Changing a minibinder against a histidine phosphatase family protein

The surface the binder came to cover comprised a strand, the loop leading into it and neighboring helices, with charged and nonpolar side chains intermixed. It belonged to a histidine phosphatase family protein from an Acidimicrobiaceae bacterium. Every structure and binding effect described here was predicted by computation, not measured.

Target sequence: MTLHLVRHAAAGNRSRWDGDDLERPLDERGRRQAESLADFFTDTPIRAVWSSMATRCSQTVAPLAARHERPLELRRELIEGAQPNDLLELIRAEALIEGDLVMCSHGDLIPEVLNRLLREGMSVIGGRGCEKGSVWTLEVRGCDIVSGTYTATP

Starting binder: MRHFDRAEAERLLAEAEALAARRDPDAVDEVFRAFHALGYHYRAAVRLERAGGETLLLIWTPGDGGIEIIFNSLAVALRYLRERLERHQ

In silico complex, binder last:
């Protein structure tokens, strides 16, 4: 099984948004990143697309979900401020199902999960980061997440 | 106590697929019946767009960790249900 952790794309300046922060949408750059992300997954069969309930997360992965004819599943384990261990438990429960899983989340949760995986012995191939619109591709073998590859600009 | 009847779920899903294939407006109601037969409990908001638009289905499952699912079309919802039925084996 392969897992893709996506940080939501560019969503503009929070201080210029006058509504609920959960509803703050992607900006023009973020919408271009979402289309580029869909292109990145063109040749990858996607089993499921999961997202935080934040609009900026669902908008980031909506184009790829539509191209792969997959629904968007909104998961509380992916919200800003979620517990890394809750997400890791969910990932391990899904590890027995074949196919690629895309998860879109936030710049706080993704580094915390990765740091725990690194402490558990995950190998990193290439560079590291957590830029908006970026993808961590993680190889899962049995109950173990054995390697990760970072793509800053998919 | 009847929470999952595989034969009934298969029958309801096949009927929903047939209704959708001929663009019957009853297909949406049959999709909800198929969700229910697969153990999904729902209070769903359905937004049916015009011809050529999209159908949005919001499905709640029971329990504290309810899942909201957004479907871009009836075809996507039917594919999701077919895959879930196969996994309940």
């Amino acid at each position: 099984m392969t897992l893709h952790l996506v940080r939501h794309a560019a969503a503009g300046n929070r201080s210029r948004w006058d509504g609920d922060d959960l509803e703050r949408p992607l900006d023009e750059r973020g919408r271009r990143q979402a289309e580029s992300l869909a292109d990145f997954f063109t040749d990858t069969p996607i089993r499921a697309v999961w997202s935080s309930m934040a609009t900026r997360c669902s908008q980031t992965v909506a184009p790829l979900a539509a191209r792969h004819e997959r629904p968007l599943e909104l998961r509380r384990e992916l919200i800003e401020g979620a517990q890394p261990n809750d997400l890791l438990e969910l990932i391990r429960a899904e590890a027995l199902i074949e196919g690629d899983l895309v998860m879109c989340s936030h710049g706080d949760l993704i580094p915390e999960v990765l740091n725990r995986l690194l402490r558990e012995g995950m190998s990193v191939i290439g560079g590291r980061g957590c830029e908006k619109g970026s993808v961590w591709t993680l190889e899962v073998r049995g109950c173990d997440i054995v390697s990760g590859t970072y793509t800053a600009t998919p | 106590m009847r929470h999952f009847d595989r034969a009934e779920a298969e029958r309801l899903l096949a009927e929903a697929e047939a209704l959708a294939a001929r663009r019957d407006p009853d297909a949406v109601d049959e999709v909800f019946r198929a969700f229910h037969a697969l153990g999904y409990h729902y209070r769903a908001a359905v937004r049916l767009e015009r011809a050529g638009g999209e159908t949005l289905l919001l499905i709640w499952t029971p329990g504290d960790g309810g899942i909201e699912i957004i479907f871009n079309s009836l075809a996507v919802a039917l594919r999701y249900l077919r895959e879930r039925l196969e996994r309940h084996q």

The 89-residue starting binder had no reliable modeled position on the target. Each design added changes to the best binder so far, called the baseline, and was compared with it.

1. Modeling suggested that, upon N72->P, the binder gained affinity for the target. It now had a defined position, with this loop proline grazing the target's R70 and P71. So light a contact hardly explained the gain, but proline restricts the backbone and may have steadied the loop. This design became the baseline.

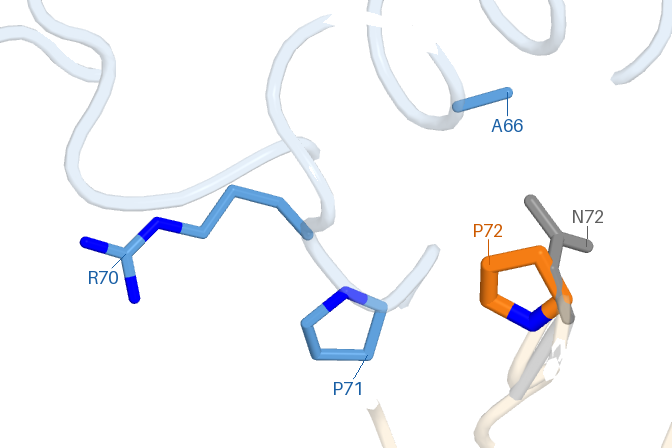
N72->P beside target A66, R70 and P71, with the old side chain gray, the new one orange and the target's residues blue. Throughout, dashed lines are the polar contacts of just the one model drawn; the text goes by what most predictions agree on, which may be fewer bonds.

2. D64->G with Y80->V was predicted to weaken binding greatly. The binder's loop residue D64 had brushed target R76, and Y80, in its third helix, had brushed target P71 and E73. Afterward the binder could not be placed reliably. A looser loop or the loss of the aromatic ring could have been responsible, and both changes were dropped.

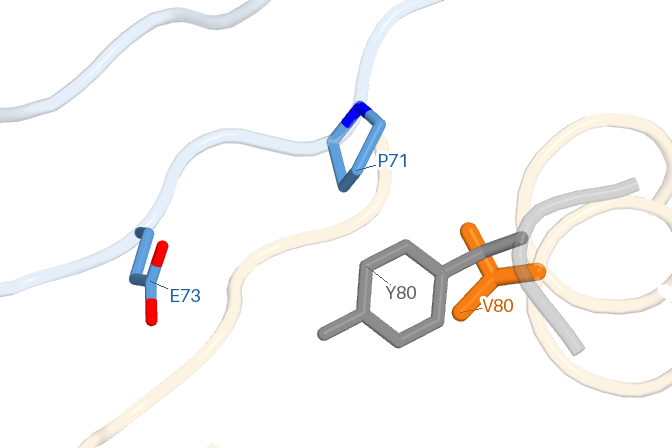
Y80->V with target P71 and E73.

3. D64->E with Y80->H appeared detrimental to binding in the model. The same light contacts gave way to an uncertain placement, although glutamate kept the negative charge and histidine kept a ring. These similarities were not enough, and the baseline stood.

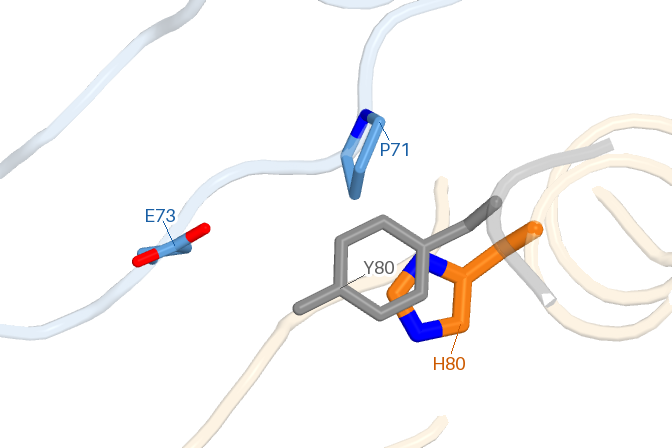
Y80->H with target P71 and E73.

4. With F71->Y and E83->D engineered in, the binder was predicted to be a looser partner. Its F71, in the third strand, had packed against target P71, while E83, in the third helix, had grazed target R70. No dependable complex remained. Tyrosine's hydroxyl may have suited a nonpolar contact poorly, but the shortened acid could also have mattered. Neither was kept.

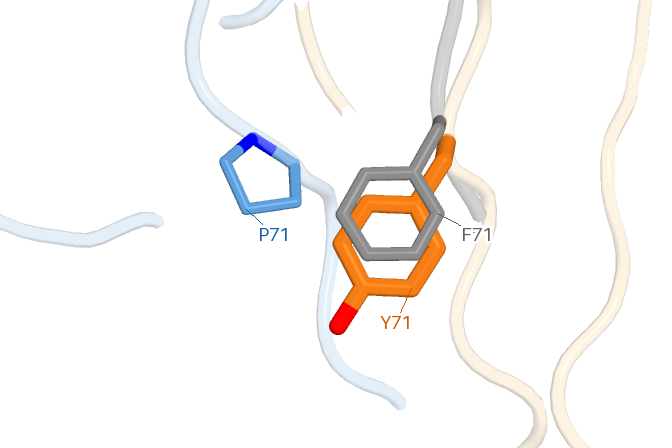
F71->Y with target P71, the variant laid onto the earlier design's pose.

5. Modeling suggested that R79->H cost the binder affinity. In the third helix, R79 had formed a salt bridge with target E69, and with histidine the binder's position became uncertain. Histidine is shorter and mostly uncharged at neutral pH, so this lone change pointed to a need for arginine's reach and charge. The arginine stayed.

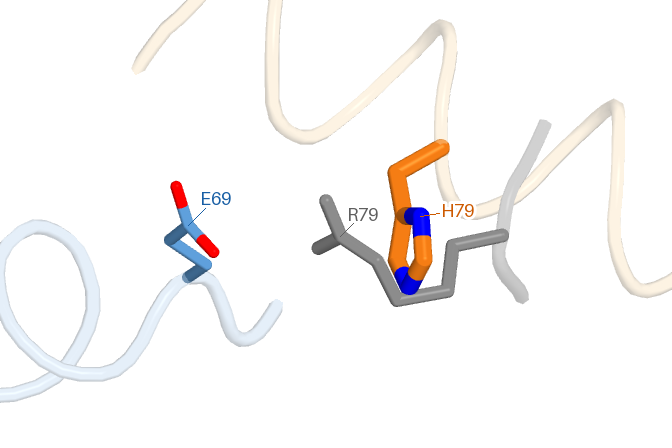
R79->H with target E69.

6. G65->S with V76->T was predicted to weaken binding. The binder's loop residue G65 had lightly touched target R76, and V76, in the third helix, had rested against target E69, R70 and P71. The new design had no clear binding arrangement. Threonine resembles valine in shape but may have been too polar here, or the loop may have needed glycine's freedom. Both changes were discarded.

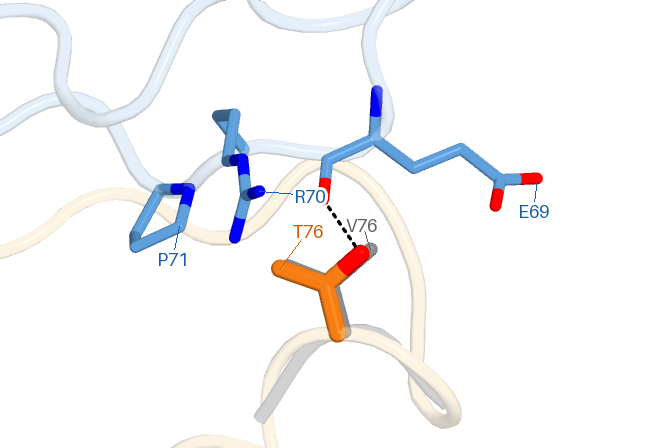
V76->T with target E69, R70 and P71.

7. R79->V with E83->D appeared strongly detrimental to predicted binding. These helix positions had supplied the salt bridge to target E69 and a light touch on target R70, and the model no longer settled on a complex. Valine cannot form a salt bridge, which fitted the result with histidine, though the share due to E83->D was unknown. The baseline was retained.

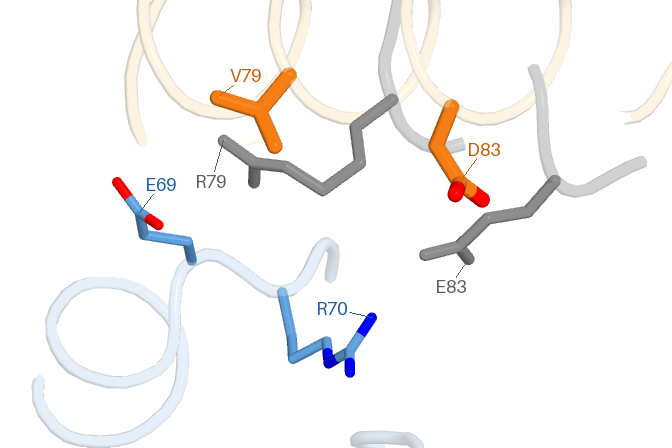
R79->V and E83->D with target E69 and R70.

8. Given G65->D and F71->Y, the binder became a looser partner in the prediction. Its grazing contact with target R76 and its packing on target P71 gave way to an unresolved position, even though aspartate might have complemented that arginine. Tyrosine at binder position 71 had again accompanied a loss, but never alone. Neither change was carried forward.

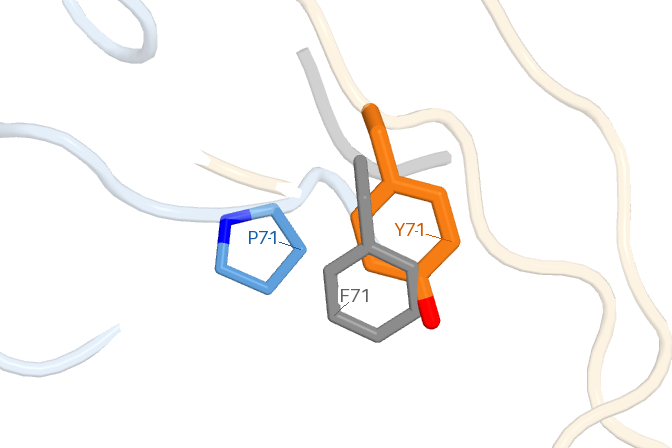
F71->Y with target P71.

9. Modeling suggested that, upon V76->S, R79->W and Y80->W, the binder lost much of its affinity. All three lay on the helix face that had met target E69, R70, P71 and E73, and no trustworthy placement survived. Less nonpolar surface at the first site, lost charge at the second and extra bulk at the third were all plausible causes. The design was set aside.

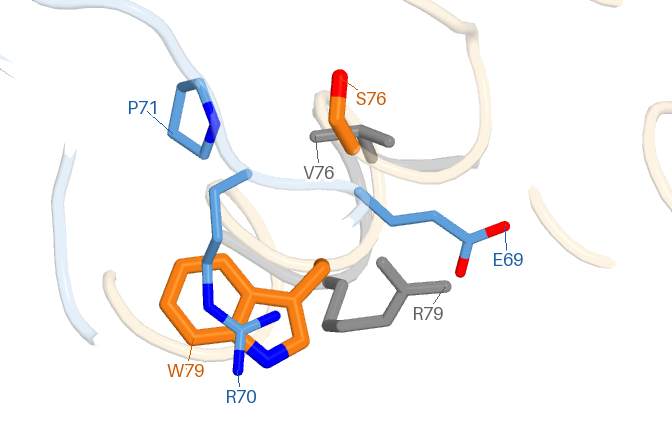
V76->S and R79->W with target E69, R70 and P71.

10. I70->L had essentially no effect on predicted binding. Either side chain in the binder's third strand packed against target L72 and L74, with a backbone hydrogen bond to target L72. Binder I69 picked up a contact with target P71, to no evident benefit. This nonpolar patch seemed to accept both isomers, and the baseline kept isoleucine.

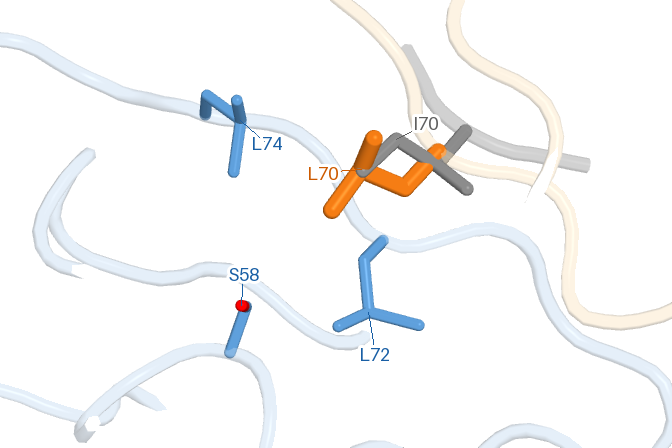
I70->L with target S58, L72 and L74.

11. E68->R with R79->I appeared highly detrimental to binding in the model. The binder's E68, just before the third strand, had packed on target L74 and shared a backbone hydrogen bond with it. The variant could not be positioned with confidence. Removing the salt bridge to target E69 was a likely contributor, although the charge reversal could not be cleared. Both changes were dropped.

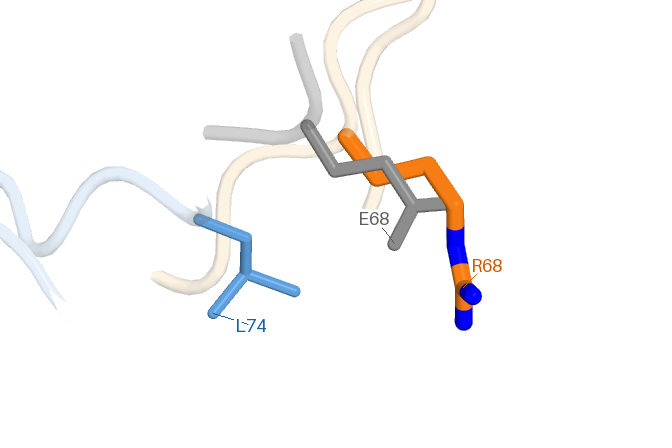
E68->R with target L74.

12. With I67->P and I69->L built in, the binder was predicted to be a tighter partner. Its loop residue I67 had only skimmed target E73, L74 and R75, whereas proline packed against E73. Binder position 69 kept its own packing on that glutamate. Farther away, binder L48 gained contact with target Q59, and binder R50 formed a salt bridge with target E35. A stiffer entry into the strand may have seated the whole binder better, though neither change was tested alone. This became the baseline.

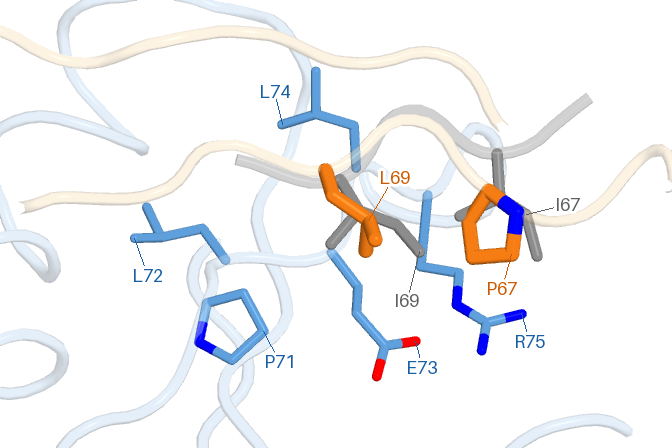
I67->P and I69->L with target P71, L72, E73, L74 and R75.

13. Modeling suggested that, upon I70->L and E86->R, the binder gained affinity. In this baseline I70 had packed only on target L74. Leucine reached target L72 as well and kept the backbone bond to it, while binder I59 gained contact with target L74. Position 86, in the third helix, had no lasting target contact either way. Since I70->L had been neutral earlier, the gain could have reflected its new neighbors, the charge reversal or both. The pair entered the baseline.

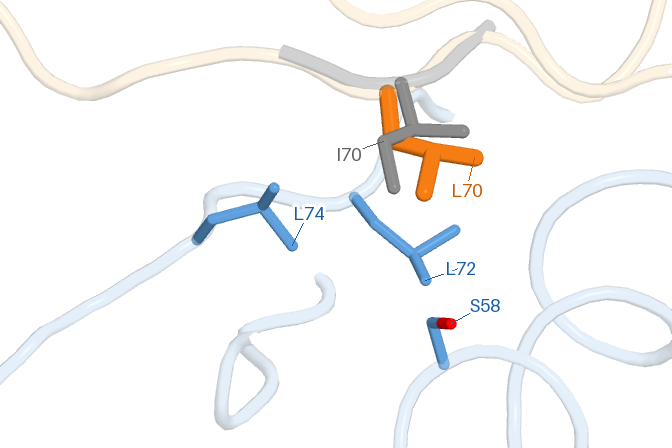
I70->L with target S58, L72 and L74.

14. E68->R, L69->V and Y80->F together were predicted to weaken binding sharply. The new arginine preserved the backbone bond and packing with target L74, but valine packed on target P71 instead of E73, and phenylalanine lost tyrosine's hold on target P71. Binder P72 gained contact with target L72, while binder R47 lost its backbone hydrogen bond to target Q59 and binder E49 lost its packing and salt bridge with target R31. The changes seemed to have disturbed a distant part of the interface, and none was kept.

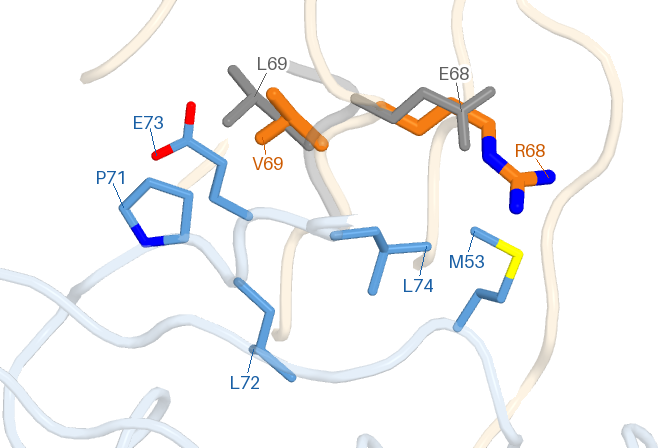
E68->R and L69->V with target M53, P71, L72, E73 and L74.

15. L57->Y, I59->F and F71->M appeared very detrimental to modeled binding. In the binder's second strand, L57 had grazed target A62 and I59 had packed on target L74, but neither aromatic replacement held a steady contact. Methionine still packed on target P71. The binder shifted, bringing its P72 against target A62 and L72 and again losing the R47 and E49 contacts with target Q59 and R31. The larger rings may have fitted poorly, and the baseline stood.

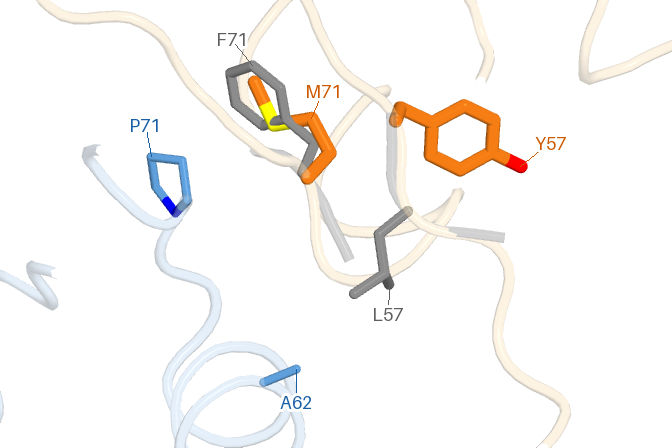
F71->M and L57->Y with target A62 and P71.

16. With V31->I, A44->G and E68->P introduced, the target was predicted to find the binder a tighter partner. Binder positions 31, in the second helix, and 44, in the first strand, made no steady target contact before or after. Proline kept the packing and backbone bond with target L74, presumably through its carbonyl, since it has no amide hydrogen. Binder P67 also gained packing on target R75. Consecutive prolines may have held the loop in a suitable shape, but the other two changes could have helped indirectly. All three were kept.

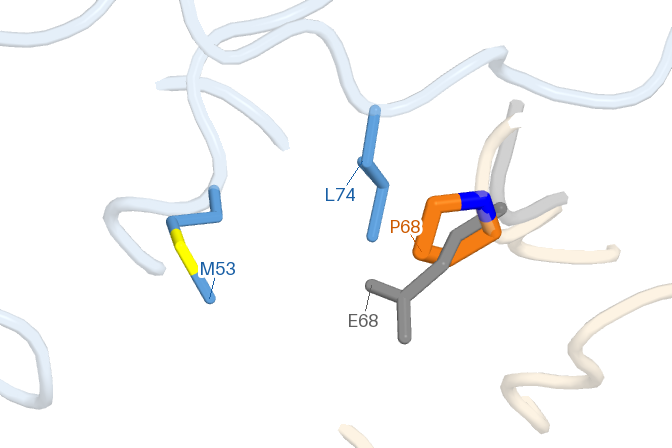
E68->P with target M53 and L74.

That last design was the best overall, with a confidently modeled interface and far better predicted binding than the start. It carried V31->I, A44->G, I67->P, E68->P, I69->L, I70->L, N72->P and E86->R.

Final binder: MRHFDRAEAERLLAEAEALAARRDPDAVDEIFRAFHALGYHYRGAVRLERAGGETLLLIWTPGDGGPPLLFPSLAVALRYLRERLRRHQ

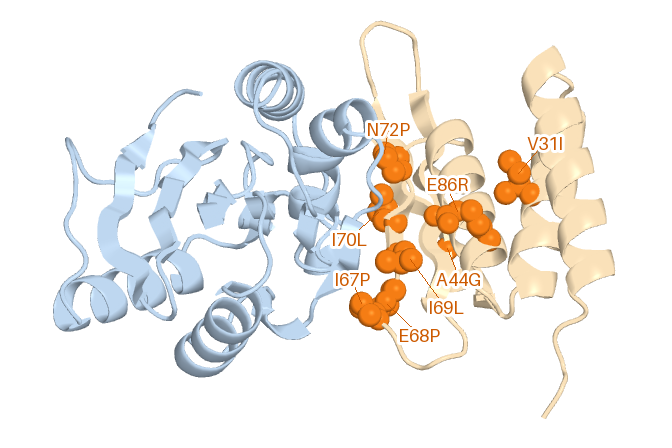
The whole final complex, with the target pale blue, the binder pale orange and side chains differing from the start as orange spheres.

The predictions favored a binder that ran alongside the target's strand, with backbone hydrogen bonds from binder positions 68 and 70 to target L74 and L72. Aliphatic side chains at binder positions 59 and 70 covered that leucine patch, L69 lay against target E73, and F71 met target P71. Prolines suited the flanking loops at binder positions 67, 68 and 72, the last resting on target A65 and A66.

On one side, the favored helix offered a small nonpolar V76, a long, positive R79 for target E69, and Y80 against target P71. On the other, the binder's V46, R47 and L48 met target Q59, with L48 also covering target R31 and P63, while binder E49 and R50 paired with the opposite charges of target R31 and E35.

The predictions argued most directly against giving up the binder's R79. More tentatively, because the changes came in groups, they disfavored polar residues at binder position 76, tyrosine at 71, aromatic rings at 57 and 59, arginine at 68, valine at 69, and replacing D64, G65, Y80 or E83.